Client: What surface does this minibinder cover on its target, a bacterial CheW-like domain-containing protein?

The target sequence is MLVLNHFSGTRIVATPAALAEAVWPVDALALRTASDELLVFPQQHDVSLSDPHAIIIDDGSYLGGWVDESEGLRFLASHCEWEMPRKRPAFAQGAAAGLPIKLWLTDGRILFIVEAAFAADFLECWHE

The starting 70-residue binder is PSLRFNLDEDEDIDDFVDRFEEFAEELADRYGVEKEAVEELIEIAQKIAKGKQEIVRYLLKEIYRLIAAQ

Folding the sequences together gives this model.
Amino acid sequence: MLVLNHFSGTRIVATPAALAEAVWPVDALALRTASDELLVFPQQHDVSLSDPHAIIIDDGSYLGGWVDESEGLRFLASHCEWEMPRKRPAFAQGAAAGLPIKLWLTDGRILFIVEAAFAADFLECWHE
Amino acid sequence: PSLRFNLDEDEDIDDFVDRFEEFAEELADRYGVEKEAVEELIEIAQKIAKGKQEIVRYLLKEIYRLIAAQ
């Protein structure tokens, strides 16, 4: 059963090198969404990067929810045209049921990260 | 003062755009980028983006590109 809750993060645009060398608290989830972009959860109040031109914003536009890996993979098998990475942990992003999603895949659980604007449509597809 | 912007999902889109314009102009002032260039990017983003997240993603990368080209 998927329950989506408010999931505040920090979005960063900077050089790929600065993003690659950045260090985060052990409990932070840093998702490399592009070569020049990082999305870190939970929201980070102190960010230090080697790029003096880095642009940093607070991003409150996501919801997140954990599900059992088997339940998550069943949904993804029927709603995604792309293959899930086999390694764990792994980040993946793409379209599911025609909606953009981000995934953090771990042993036993998958975190689904969905834009709040699409959350109702996503949950409708989840329950079909 | 800190140049931090908060993307709030519950905010009205018109208020969001006004606040983002203010943030982007402060970035332009800090890094010596022409405000007219930033205003043009915001106009483009409003035409092509389907919501606040798309506006932010587009604008952050384009503004960064302008800053880095200095």
């Amino acid at each position: 059963m998927l329950v989506l809750n408010h999931f505040s993060g920090t979005r960063i645009v900077a050089t790929p090198a600065a993003l690659a060398e950045a260090v985060w608290p052990v409990d932070a989830l840093a998702l490399r969404t592009a070569s020049d972009e990082l999305l870190v959860f939970p929201q980070q109040h102190d960010v230090s990067l080697s790029d003096p031109h880095a642009i940093i914003i607070d991003d409150g536009s996501y919801l997140g929810g954990w599900v059992d890996e088997s339940e998550g993979l069943r949904f993804l098998a029927s709603h995604c045209e792309w293959e899930m990475p086999r390694k764990r942990p792994a980040f993946a992003q793409g379209a599911a049921a025609g909606l953009p999603i981000k995934l953090w895949l771990t042993d036993g659980r998958i975190l689904f990260i969905v834009e709040a604007a699409f959350a109702a449509d996503f949950l409708e597809c989840w329950h079909e | 003062p800190s140049l931090r912007f908060n993307l709030d999902e519950d905010e009205d889109i018109d208020d969001f755009v006004d606040r983002f314009e203010e943030f982007a102009e402060e970035l332009a002032d800090r890094y010596g980028v022409e405000k007219e260039a930033v205003e043009e990017l915001i106009e483009i983003a409003q035409k092509i983006a389907k919501g606040k997240q798309e506006i932010v993603r587009y604008l952050l990368k384009e503004i960064y590109r302008l800053i880095a080209a200095q």

Consultant: It covers strands and adjoining loops, where the target's hydrophobic Val13, Ile55 and Ile57 lie among polar residues such as Arg11, Asp36, Asp51 and His53. The binder lays helix 3 across this patch with support from helix 1, while its N-terminal loop pairs with the target backbone around Asp58. All structures and binding effects here are computed, and none has been tested by experiment.

Client: What does Glu9→Asn do in that binder loop?

Consultant: Glu9 rests against target Ser61 and Ala116. The swap brings a large predicted loss. No reliable bound arrangement emerges, so there are no new contacts to explain why.

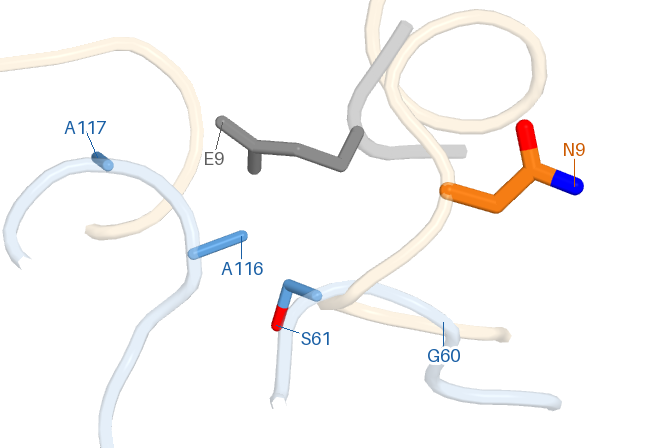
Glu9→Asn is overlaid on the earlier pose near target Ser61 and Ala116, with the old side chain gray, the new one orange and target residues blue. The close-ups each come from a single predicted structure, whose polar contacts are dashed; the text goes by what most predictions agree on, which may be fewer bonds.

Client: And Tyr64→Arg, in helix 3?

Consultant: Tyr64 contacts target Val13, Ala14, His53 and Ile55 and hydrogen-bonds to Asp51. The modelled interface improves, making this the running best. In a shifted pose, arginine still lies against target Val13, His53 and Ile55 and forms a salt bridge with Asp51. Adding a charge pair while keeping most of the packing probably helps.

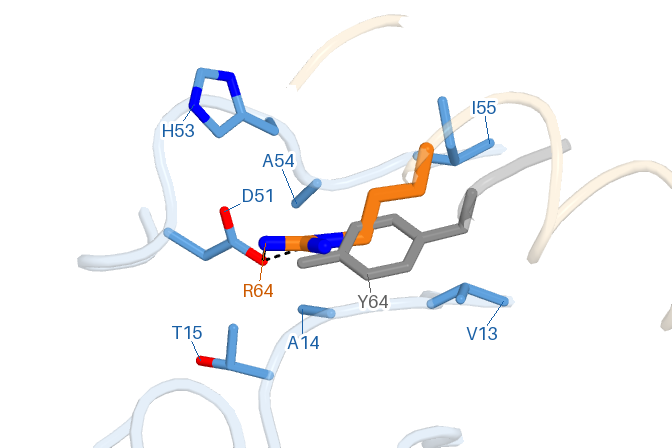
Tyr64→Arg is shown with target Val13, Asp51, His53 and Ile55.

Client: How does Tyr31→Phe fare in helix 1?

Consultant: In the running best, Tyr31 leans on target Ile55 and hydrogen-bonds to the Ile56 backbone. The variant is expected to be a weaker binder. The pose shifts and phenylalanine meets target His53 instead, suggesting that the missing hydroxyl helps locate the ring.

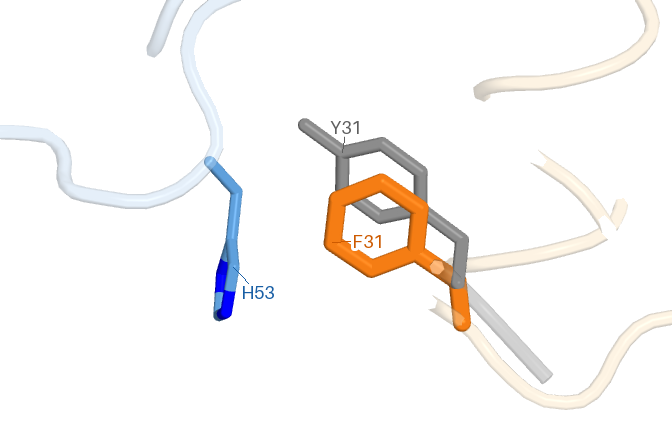
Tyr31→Phe appears beside target His53, with the old binder overlaid on the new pose.

Client: What about Phe5→Tyr in the N-terminal loop?

Consultant: Phe5 pairs its backbone with that of target Asp58. This round gives a predicted loss. Tyrosine keeps the pairing and adds contact with target Ile57, so the contacts offer no clear cause.

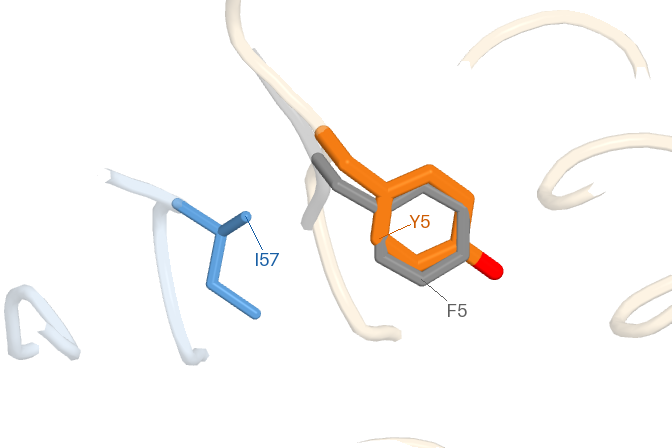
Phe5→Tyr is drawn next to target Ile57.

Client: What happens with Leu7→Met?

Consultant: The backbone of Leu7 hydrogen-bonds to target Ser61. With methionine, the modelled interface deteriorates sharply. The new residue touches target Ile57 and Asp59, and its backbone bonds to Asp58 and Gly60 instead. The longer, flexible chain may seat the loop less favorably, despite its added contacts.

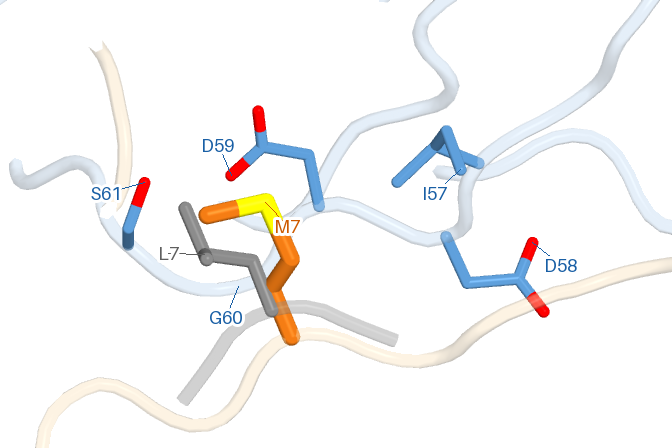
Leu7→Met is shown along the target stretch from Ile57 to Ser61.

Client: And Arg4→Phe, in the same loop?

Consultant: Arg4 hydrogen-bonds to target Gln43 and lies against Asp58. Predicted binding is about the same, so arginine stays. The ring settles on target Asp58 and Gly60, and binder Phe5 gains a backbone bond to target Gly60, perhaps offsetting what is lost.

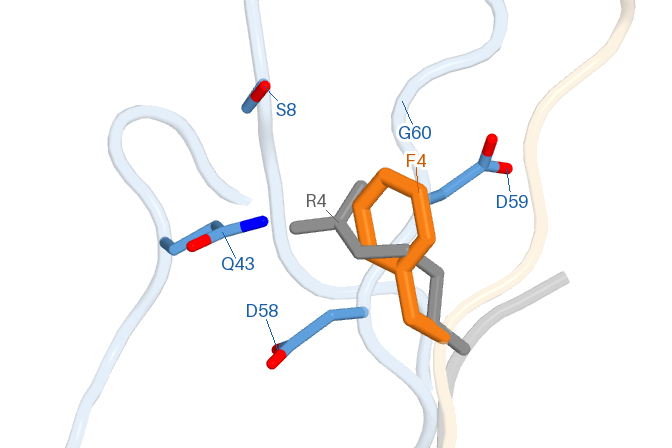
Arg4→Phe appears with target Gln43, Asp58 and Gly60.

Client: What does Ile67→Lys do near the end of helix 3?

Consultant: Ile67 sits against target His53. The modelled interface holds roughly level, and the swap is not kept. Lysine retains that contact and hydrogen-bonds to target His53 and the Pro52 backbone. Such bonds may only repay the cost of taking a charged group partly out of water.

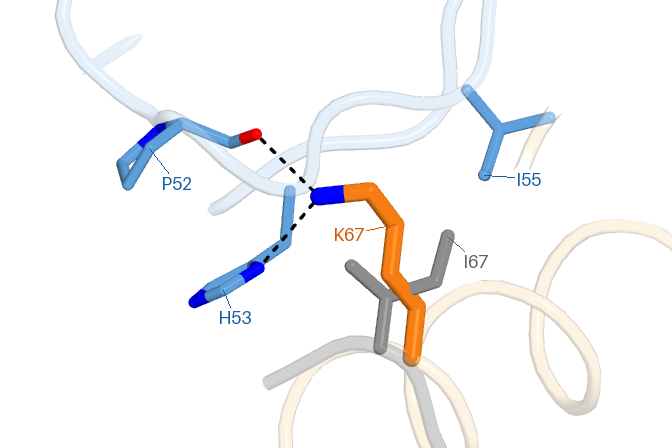
Ile67→Lys is drawn near target Pro52, His53 and Ile55.

Client: How about Arg64→Lys?

Consultant: Arg64 spans target Val13, His53 and Ile55 and pairs with Asp51. The result is a predicted loss. As the pose shifts, lysine keeps only Val13 of those partners and turns its charge toward target Asp36. Positive charge alone seems insufficient, and arginine's broad, flat tip probably fits the site better.

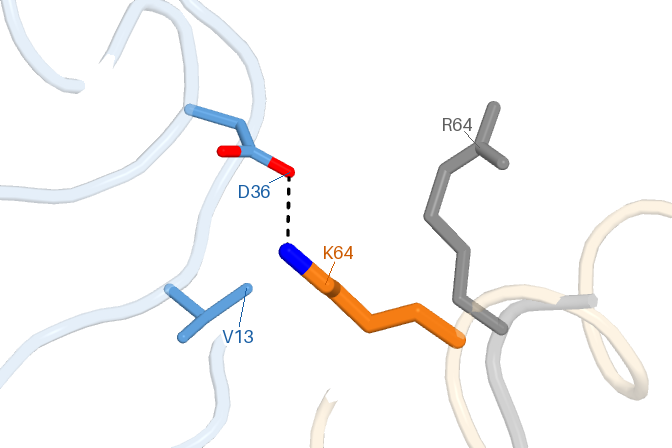
Arg64→Lys is shown with target Val13 and Asp36.

Client: What comes of Ser2→Pro, near the N-terminus?

Consultant: Ser2 only grazes target Asp58. With proline, the design is expected to be a weaker binder. Pro2 lies on target Ala54 and Ile56, and binder Leu3 switches its backbone pairing from target Asp58 to Ile56. The rigid ring may push the loop into a less favorable alignment.

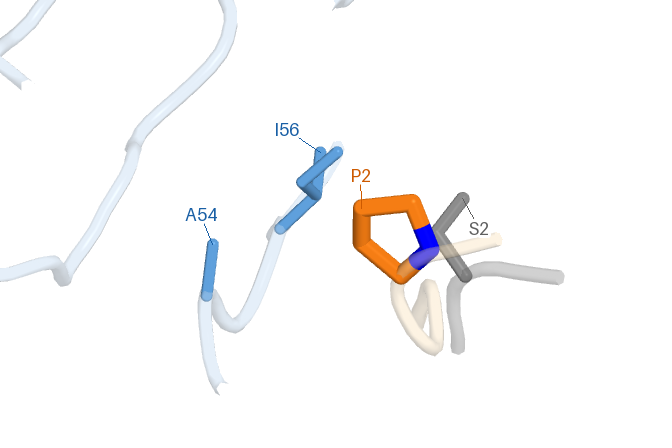
Ser2→Pro appears beside target Ala54 and Ile56.

Client: And Leu7→Val?

Consultant: Leu7 still has its backbone bond to target Ser61. This swap yields a predicted gain and joins Arg64 in the running best. Valine keeps the bond, while binder Gln53 gains a hydrogen bond to target Arg11 and contact with Glu115. A short, beta-branched residue may steady the extended loop better than leucine or methionine, though its own contacts do not show this.

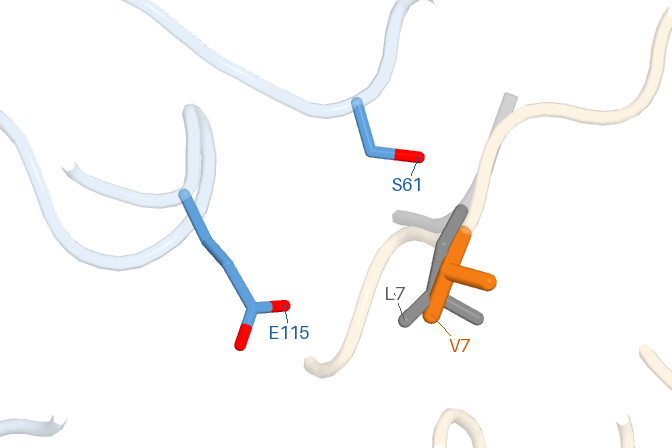
Leu7→Val is drawn with target Ser61 and Glu115.

Client: What is the effect of Arg57→Thr in helix 3?

Consultant: Arg57 forms a salt bridge with target Asp36 and touches Glu37. The predicted loss is large. Threonine hydrogen-bonds to target Arg11, but the pose shifts and binder Leu3 moves over to target Ile56. A short, neutral side chain probably cannot replace the charge pairing.

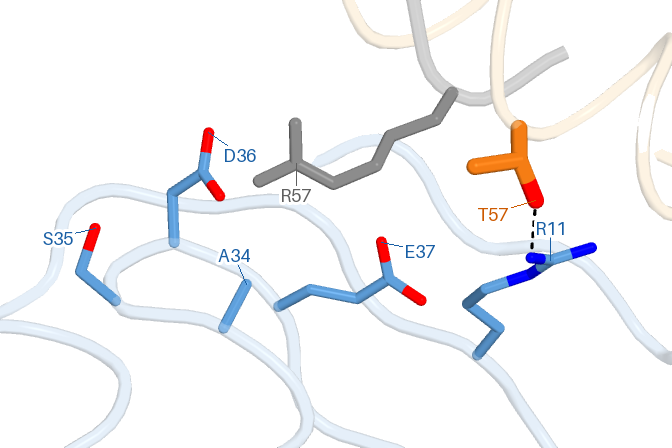
Arg57→Thr is shown among target Arg11, Asp36 and Glu37.

Client: What about Gly51→Thr, Arg57→Glu and Arg64→Tyr together?

Consultant: Gly51, in a binder loop, has no lasting target contact. Arg57 pairs with target Asp36, and Arg64 with target Asp51 while covering the patch around Val13. The modelled interface improves, and all three swaps enter the running best.

Thr51 also lacks a steady partner. Glu57 forms a salt bridge with target Arg11, though near the like-charged Glu37, which now pairs with binder Lys61. Tyr64 covers target Val13, Ala14 and His53 and hydrogen-bonds to Asp51. No swap can take sole credit, and since arginine outperforms tyrosine in the starting design, the preference at position 64 may depend on its surroundings.

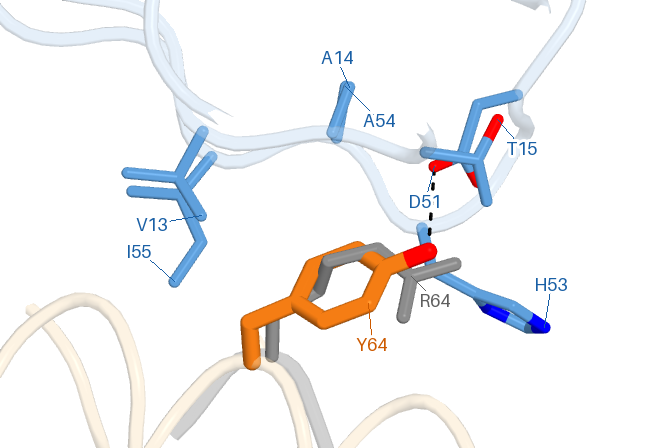
Arg64→Tyr appears with target Val13, Ala14, Asp51 and His53.

Client: How does Tyr64→Met compare with that design?

Consultant: It removes the ring lying on target Val13, Ala14 and His53 and the hydroxyl bonded to Asp51. The variant is expected to be a much weaker binder. It adopts a different pose, with methionine touching only target Val13, so hydrophobic character alone appears inadequate.

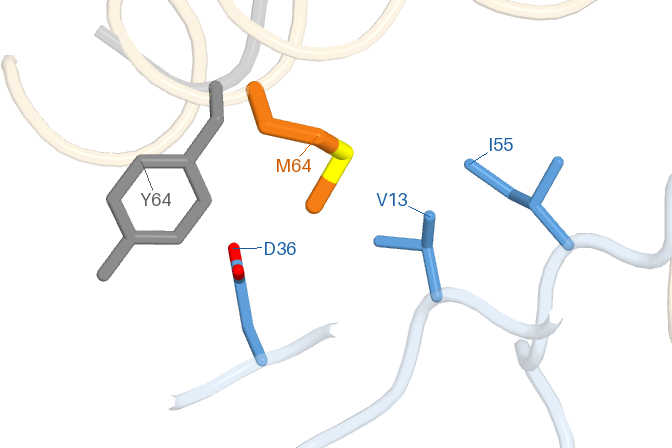
Tyr64→Met is drawn near target Val13, Asp36 and Ile55.

Client: And Tyr64→Thr?

Consultant: The same tyrosine contacts, from target Val13 across to Asp51 and His53, are at stake. The modelled interface deteriorates severely. The binder sits differently, and threonine merely brushes target Val13 and Asp36. It has a hydroxyl, but probably lacks the reach and flat surface that tyrosine and arginine share.

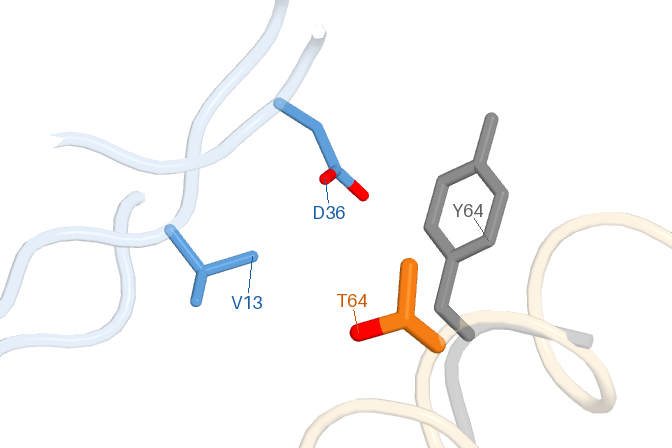
Tyr64→Thr is shown beside target Val13 and Asp36.

Client: What does Glu57→Arg do by itself?

Consultant: Glu57 pairs with target Arg11, close to Glu37. There is no clear predicted gain or loss, so glutamate stays. Arginine forms a salt bridge with target Glu37, while binder Lys61 loses its own to that residue. Either charge apparently finds a partner here, which suggests that Glu57 alone does not explain the combined round's gain.

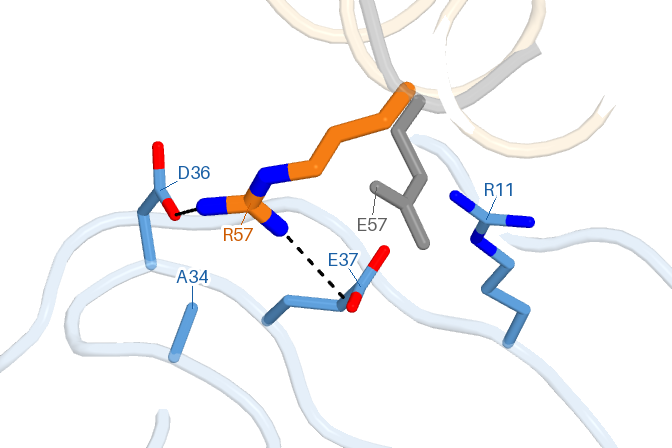
Glu57→Arg appears among target Arg11, Asp36 and Glu37.

Client: How do Ser2→Pro, Lys50→Arg and Gln53→Ser fare together?

Consultant: Ser2 now hydrogen-bonds to target Asp58, and Gln53, in helix 3, to target Arg11. The binder's loop residue Lys50 has no regular partner. Together the swaps give a large predicted loss.

Pro2 meets target Ile56, Arg50 meets target Phe118, and Ser53 bonds to target Arg11 and Tyr62 while touching Glu115. The pose shifts and binder Leu3 loses its pairing with target Asp58. Proline is a plausible contributor, given its effect alone, but this round does not isolate it.

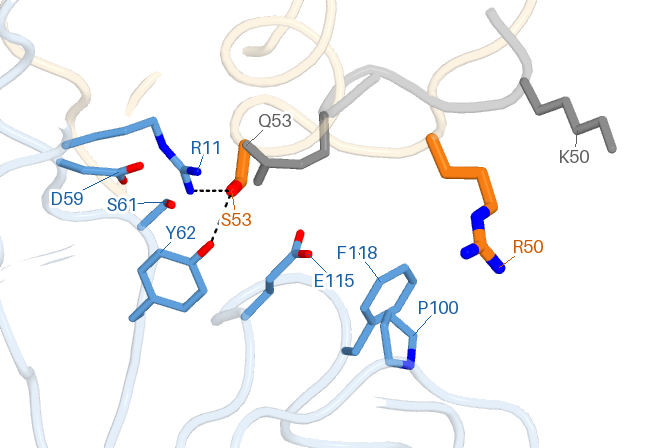
Gln53→Ser and Lys50→Arg are shown with target Arg11, Tyr62, Glu115 and Phe118.

Client: And Arg30→Lys with Lys50→Arg and Gln53→Ser?

Consultant: Neither Arg30, in helix 1, nor Lys50 consistently touches the target, while Gln53 bonds to target Arg11. Expected binding is essentially unchanged, and the running best stands. Lys30 stays uninvolved, Arg50 skims target Pro100 and Phe118, and Ser53 bonds to target Tyr62 and touches Glu115. This points further toward proline in the previous round, although the pose shifts and Leu3 loses its pairing here too.

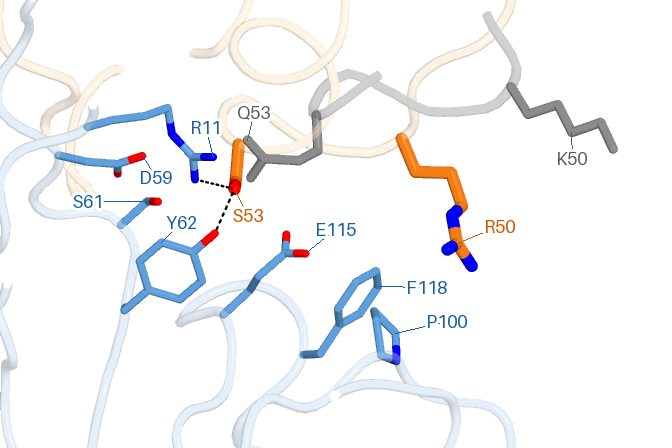
Gln53→Ser and Lys50→Arg are drawn near target Tyr62, Pro100, Glu115 and Phe118.

Client: What happens with Tyr31→Ile?

Consultant: Tyr31 rests on target Ile55 and bonds to the Ile56 backbone. A much weaker binder is expected. Isoleucine makes no sustained target contact, and the pose shifts. Set beside phenylalanine, this suggests that both the ring's reach and its hydroxyl matter.

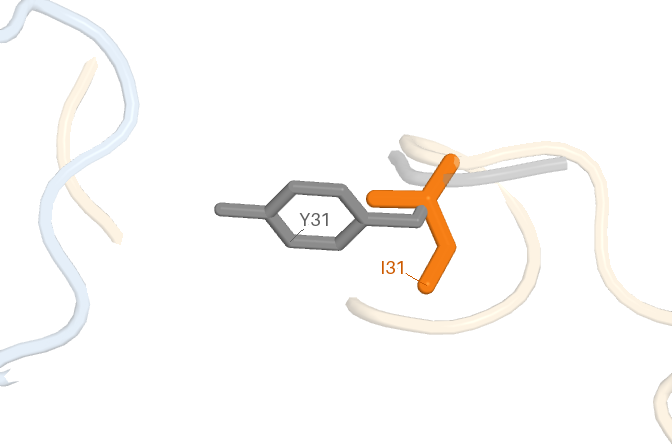
Tyr31→Ile is shown with no target residue close enough to draw.

Client: What about Ser2→His, Leu3→Val and Ile67→Thr?

Consultant: Ser2 and the Leu3 backbone hydrogen-bond to target Asp58, while Ile67 lies on target His53 and Ile55. The modelled interface deteriorates greatly. His2 touches target Ile56, Val3 pairs with that residue's backbone, and Thr67 scarcely reaches target His53. Both the displaced loop and the reduced helix packing could contribute, and their effects cannot be separated.

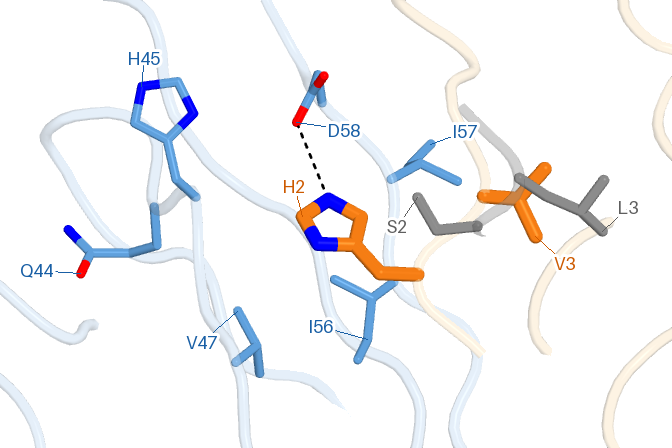
Ser2→His and Leu3→Val appear near target Ile56, Ile57 and Asp58.

Client: Which design comes out best overall?

Consultant: The one carrying Leu7→Val, Gly51→Thr and Arg57→Glu, with position 64 back at its original tyrosine. It is expected to be a much stronger binder than the start, and its interface is predicted with confidence.

Its sequence is PSLRFNVDEDEDIDDFVDRFEEFAEELADRYGVEKEAVEELIEIAQKIAKTKQEIVEYLLKEIYRLIAAQ

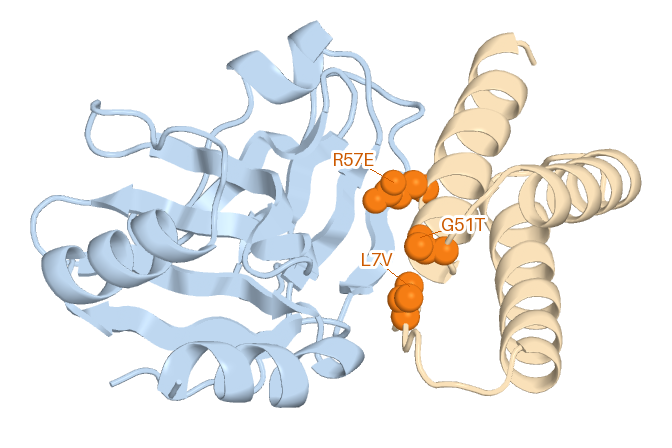
The whole final complex shows the target in pale blue and the binder in pale orange, with side chains that differ from the start as orange spheres.

Client: So what does this target want from a binder?

Consultant: The predictions favor a long side chain with a flat surface and a polar tip at binder position 64, either tyrosine or arginine, covering target Val13 and His53 while bonding to Asp51. At position 31 they favor tyrosine, which reaches target Ile55 and the Ile56 backbone. Position 57 does best with a salt bridge, through glutamate or arginine, beside binder Lys61 and its acidic target partners. Binder Phe23, Leu60, Ile63 and Ile67 supply hydrophobic cover for target Ile55 and Ile57, although only position 67 is varied, and it tolerates lysine.

In the N-terminal loop, the predictions favor serine at 2, phenylalanine at 5, compact valine at 7 and glutamate at 9, with the backbone paired to target Asp58. Position 4 accepts arginine or phenylalanine. Slippage of binder residue 3 toward target Ile56 repeatedly accompanies predicted losses.

They disfavor proline at 2, tyrosine at 5, methionine at 7, asparagine at 9, phenylalanine or isoleucine at 31, and threonine at 57. At 64, they argue against lysine, methionine and threonine, none of which combines broad packing with a bond to target Asp51.